This minibinder of 67 residues is aimed at an outer membrane porin from Caballeronia.

Target sequence: MLSGVMRCRHWTGIEGVGYASAHTLQVIGAGASYTFGAATIGATYSNTKFKGLGDTTSGPAPLTGIAGTATLNNAEVNFRYQLTPALLLGAAYVFTKSSGVDGASSARYHQGALGVDYFLSKRTDIYMVGVYQKANGTDSTGNPAVASISQITPSSTDRQAALRFAIRHKF

Starting design: EDEERVKVFFFVAEDEDGGDLEEIRRRAKRAFARFLSSYAKAVSGDDDDAAHFMKQIFELLYSRLFR

Structures and binding outcomes throughout come from computation, not measurement.

The binder's single strand pairs, backbone to backbone, with the target strand around L25 to S33. Its first helix sets Y39 against target T44, E76 and N78. Its second lays F53, I57, L60 and L61 across a largely nonpolar sheet, while D49 forms salt bridges with target R168 and K170. Each mutant is compared with the parent sequence, the best design so far, and mutations always refer to binder residues.

## Mutant 1

K29R leaves predicted binding about unchanged. Neither lysine nor arginine holds a steady target contact from this first-helix position, so the parent sequence stays.

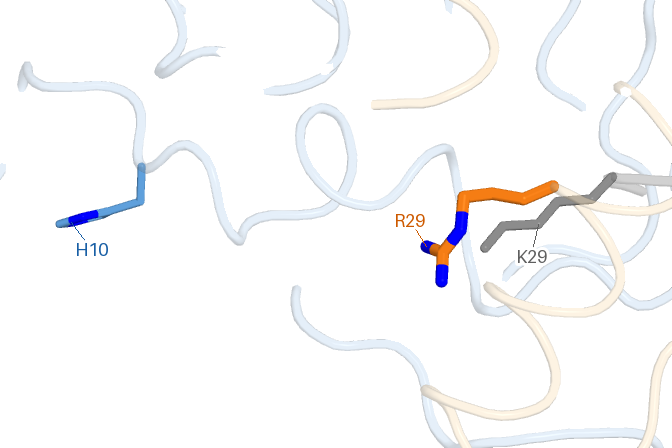
K29R near target H10, with the old side chain gray, the new one orange and target residues blue. Each close-up shows one of several predicted models, with close polar atoms joined by dashes; the text follows the consensus of the predictions, so the two can differ.

## Mutant 2

K7G+L21P+I24F comes out ahead in the prediction and becomes the parent sequence. In the first helix, F24 rests against target A22, which isoleucine only grazed, while P21 keeps target P60 but loses A20. In the strand, G7 gives up a backbone hydrogen bond to target S33. The larger ring may help, but no mutation is isolated.

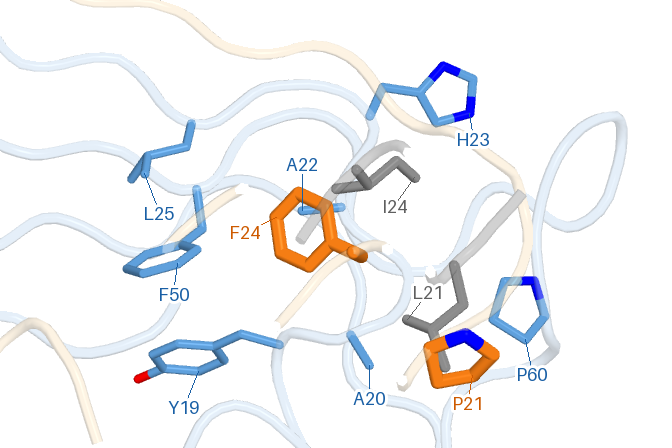
I24F and L21P with target A20, A22 and P60.

## Mutant 3

Y39L is a better predicted binder and is carried forward. Tyrosine hydrogen-bonded to target T44, E76 and N78; leucine simply sits against T44. Binder F58 also regains contact with target E76, so the smaller side chain may let the helices settle better, outweighing the lost bonds.

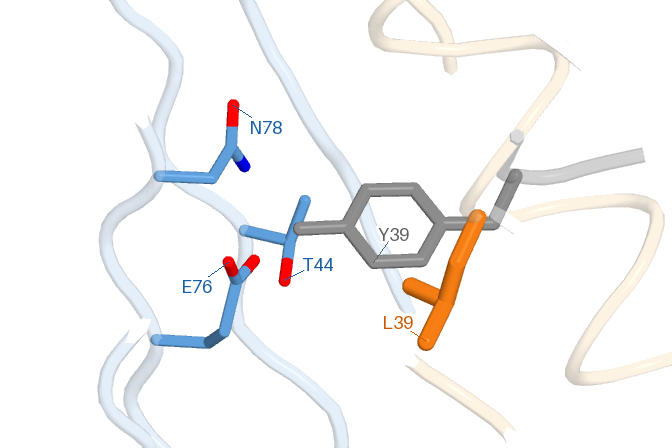
Y39L with target T44, E76 and N78.

## Mutant 4

F58I+R64K+R67E is expected to hurt and is dropped. In the second helix, I58 keeps target E76 but loses N78. In the tail, K64 trades a hydrogen bond to target Y109 for one to the V146 backbone, and E67 loses arginine's hold on target S148, I152 and P154. Any of these could contribute.

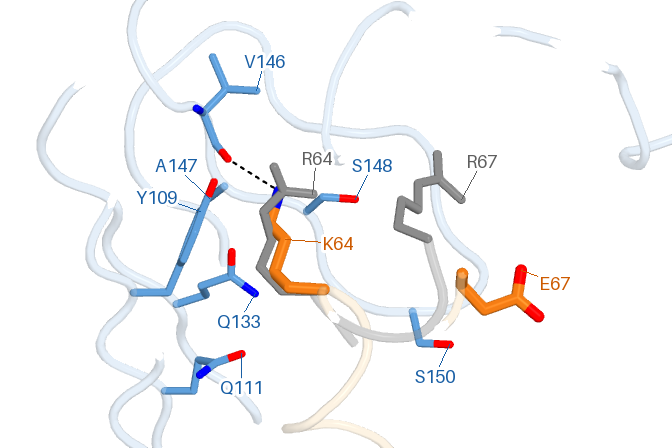
R64K and R67E with target Y109, V146, S148 and S150.

## Mutant 5

K29R, on the newer parent sequence, again makes no real difference to the prediction. Arginine now reaches target W11, but the added contact earns it no place in the design.

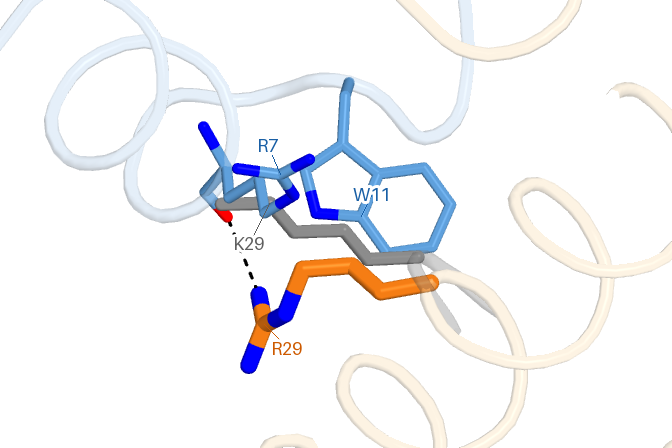
K29R with target R7 and W11.

## Mutant 6

F11W+D49E+Y62P falls far behind in the prediction and is discarded. The model cannot place it reliably. In the parent sequence, F11 pairs with target V27, D49 bridges to R168 and K170, and Y62 lies against N74, E76 and V94. Extra bulk, a longer acid or proline's restricted backbone could each be responsible.

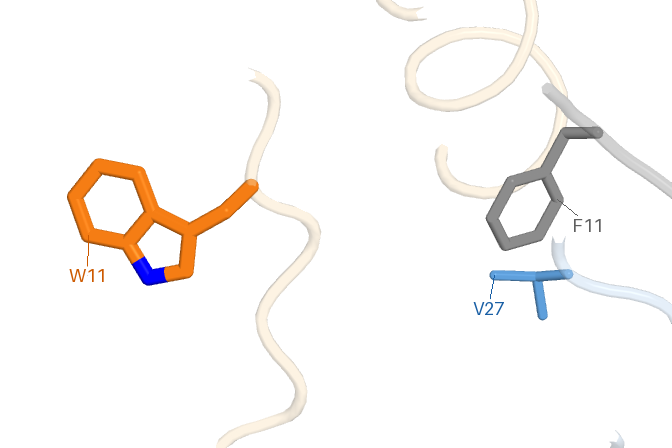
F11W near target V27, with the mutant laid onto the earlier design's pose.

## Mutant 7

F11L+F53H is a much poorer predicted binder and is not kept. Its position on the target is also uncertain. F53 had covered target L88 to G90 and G115 to D117, where glycines leave room for a flat, nonpolar ring. Histidine may be too polar there, although the loss of the F11 ring beside target V27 could matter too.

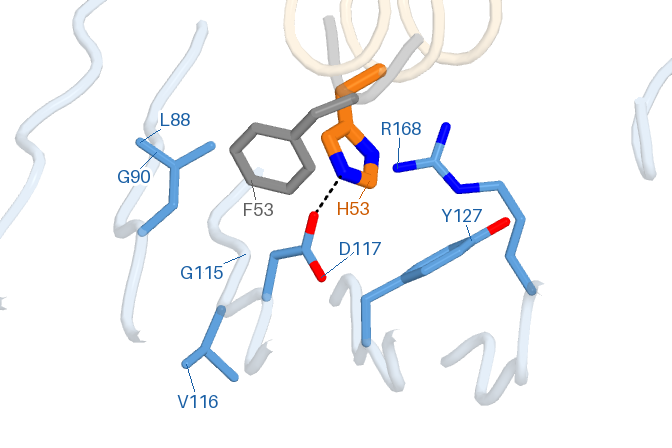
F53H with target L88, G90, G115, V116 and D117.

## Mutant 8

S44D is expected to hurt badly, so the parent sequence stands. At the end of the first helix, serine scarcely reached target R80, whereas aspartate forms a salt bridge with it. Binder D2, F9 and D15 lose contacts elsewhere, but these hardly explain so large a drop. A new salt bridge does not guarantee a better prediction.

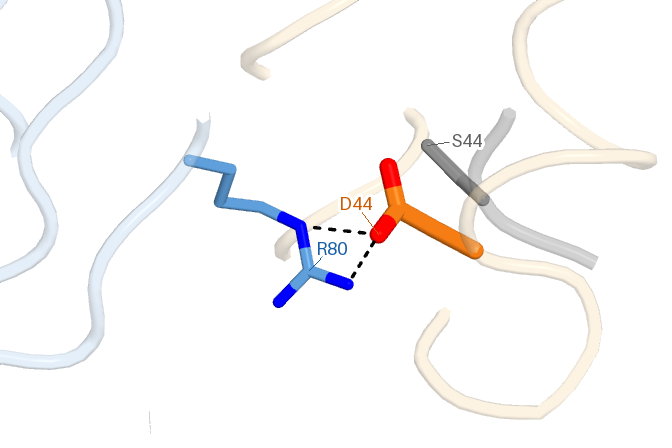
S44D beside target R80.

## Mutant 9

F24L+F35L comes out behind in the prediction and is set aside. L24 loses the ring's contacts with target A22, H23 and T24, while L35 retains target V27 but not S46. Leucine's shorter reach plausibly leaves the first helix less well supported.

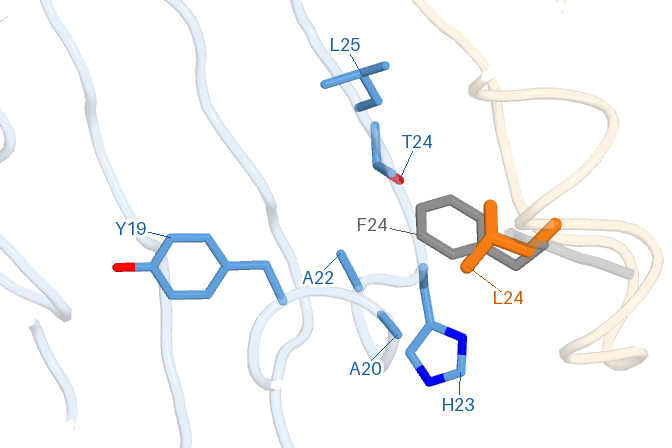
F24L with target A22, H23 and T24.

## Mutant 10

Y62E is a poorer predicted binder and is rejected. Just past the second helix, tyrosine lay against target N74, E76 and V94; glutamate finds no lasting partner. Removing the ring and bringing a negative charge toward E76 are both likely costs.

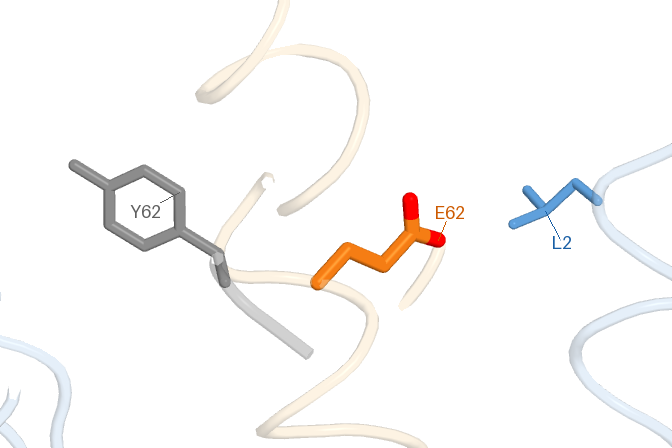
Y62E near target L2, with the old binder laid onto the new pose.

## Mutant 11

G18N+F35I+H52Y finishes level in the prediction, leaving the parent sequence in place. Loop residue 18 still only brushes target S58, I35 loses S46, and Y52 adds a hydrogen bond to Y127. Losing S46 seems tolerable, which points toward F24L as the problem in mutant 9, though gains and losses here may cancel.

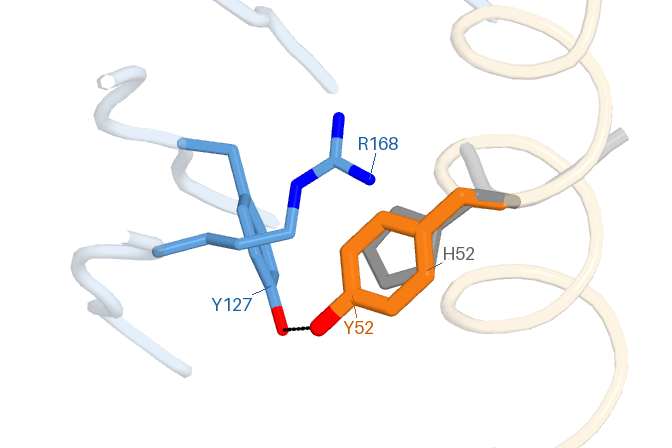
H52Y with target Y127 and R168.

## Mutant 12

E1D+E14Q+F58L is expected to hurt and is not adopted. Residue 1 remains marginal, Q14 loosens the strand's contact with target T24, and L58 loses target N78. Both mutants that shrink F58 lose N78 and fall behind, suggesting that the ring matters, though neither tests it alone.

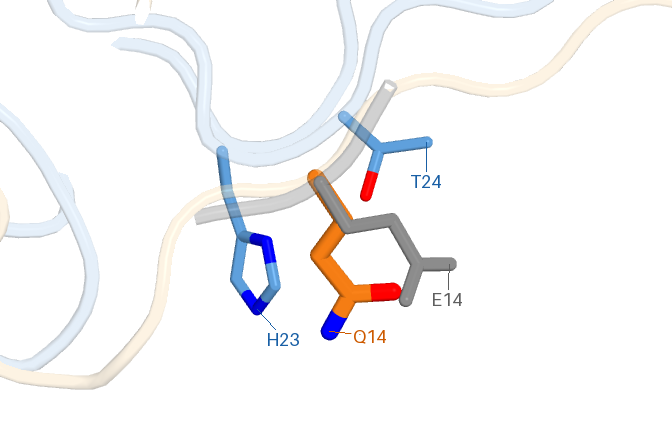
E14Q with target H23 and T24.

## Mutant 13

E4K+V43T has about the same predicted binding, and the parent sequence is retained. Residue 4 leans on target Y34 with either charge. T43 keeps its backbone bond to target R80 but loses S33, to which binder A42 now bonds, perhaps compensating.

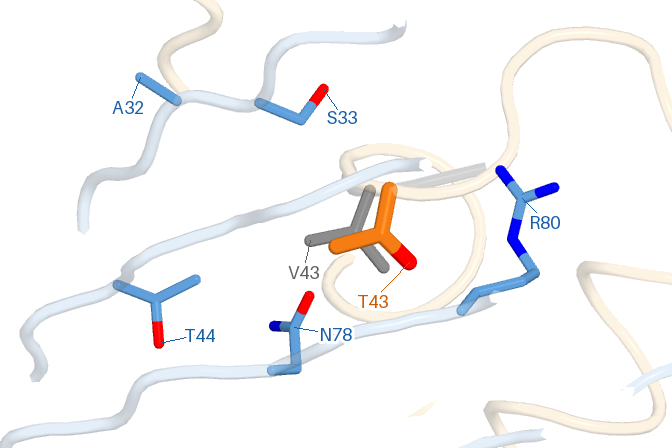
V43T with target S33 and R80.

## Mutant 14

G18S is neutral in the prediction and is not taken up. Like glycine and asparagine, serine only skims target S58, so this loop position appears to contribute little.

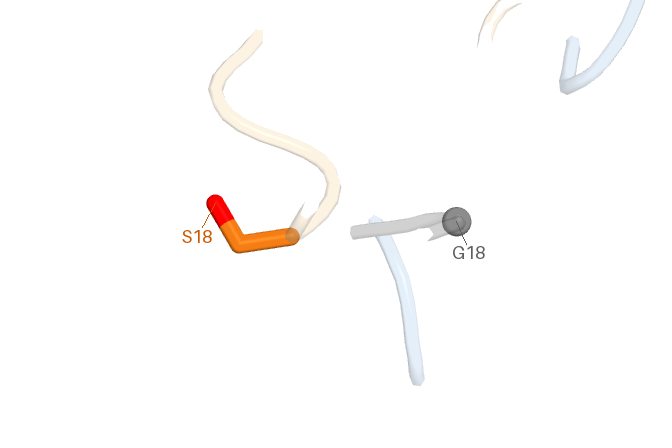
G18S, with the old binder laid onto the new pose and no target residue close enough to draw.

## Mutant 15

A42L is expected to help and becomes the parent sequence. Alanine hardly reached the target strand from the first helix. Leucine covers target G31 and A32, and its backbone bonds to S33. It probably fills space left open by these small residues.

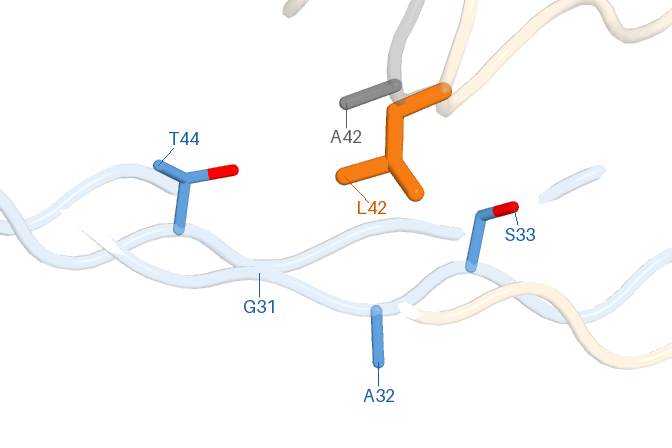
A42L with target G31, A32 and S33.

## Mutant 16

F9D comes out far behind in the prediction and is abandoned. No dependable binding pose emerges. F9 paired with target G29 through its backbone and covered G29 and A30. Aspartate removes that cover and would put a charge on a nonpolar patch, probably unsettling the strand pairing.

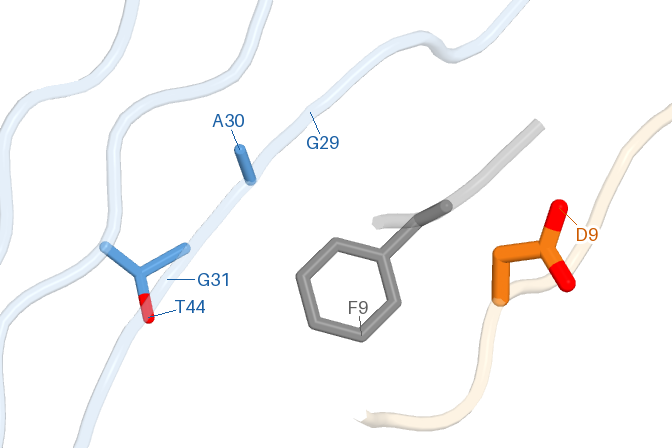
F9D with target G29, A30 and G31, the mutant laid onto the earlier design's pose.

## Mutant 17

L42Q is a poorer predicted binder, so leucine stays. Glutamine preserves the backbone bond to target S33 but loses contact with G31 and A32. This suggests that leucine's advantage lies in its nonpolar side chain.

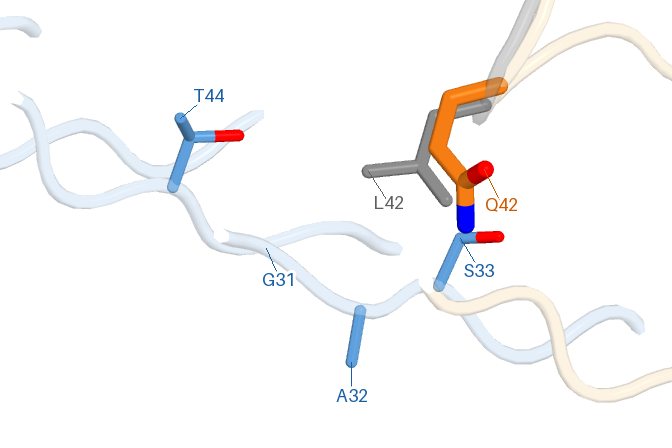
L42Q with target G31, A32 and S33.

## Mutant 18

F24Y+S63V comes out ahead in the prediction and is kept. Y24 preserves the ring's contacts and adds a hydrogen bond to the backbone of target L25. In the tail, V63 leaves target I149 and S150 to lie against Y109 and Q133, with a backbone bond to Q111, while binder R64 loses Y109. Either mutation, or both, could supply the gain.

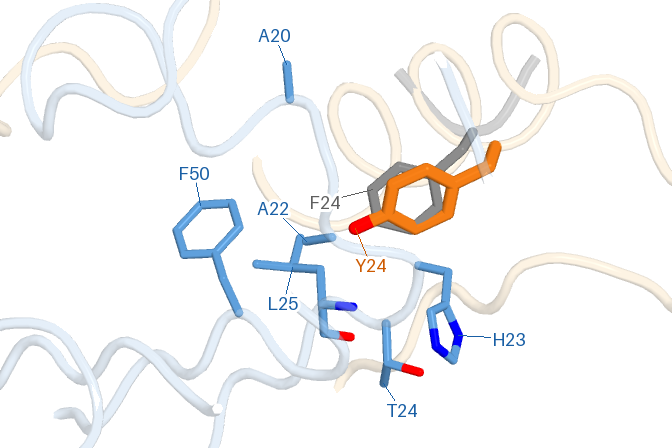
F24Y with target A22, H23, T24 and L25.

## What the target favors

The best design overall carries K7G+L21P+F24Y+Y39L+A42L+S63V relative to the accumulated parent sequences, so that the original I24 ends as tyrosine. It is a far better predicted binder than the start, with a confidently modelled interface.

Final sequence: EDEERVGVFFFVAEDEDGGDPEEYRRRAKRAFARFLSSLAKLVSGDDDDAAHFMKQIFELLYVRLFR

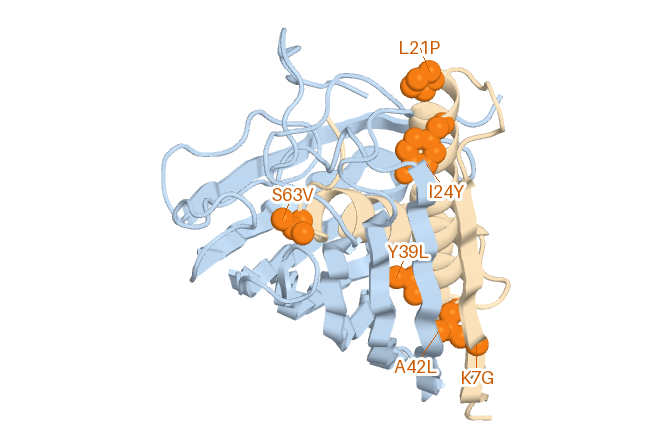
The final complex, with the target pale blue, the binder pale orange and side chains that differ from the start as orange spheres.

The predictions favor a binder strand paired along target H23 to T35, shifted by two residues from its starting register, with F9 covering G29 and A30. In the first helix they favor leucine at 39 against target T44, leucine at 42 over G31 and A32, and probably an aromatic ring at 24 beside A22 to T24.

The second helix keeps a nonpolar face of F53, I57, F58, L60 and L61, with D49 meeting target R168 and K170, although none of these is tested alone. Beyond it, tyrosine is preferred at 62, near target E76, and valine fits at 63. Binder positions 18 and 29 seem indifferent to the substitutions tried.

The predictions argue against acidic side chains at binder positions 9, 44 and 62, against glutamine at 42 and, less certainly, against replacing the rings at 24, 53 and 58 with smaller side chains. On this target, close nonpolar fit is generally predicted to pay better than an extra polar contact.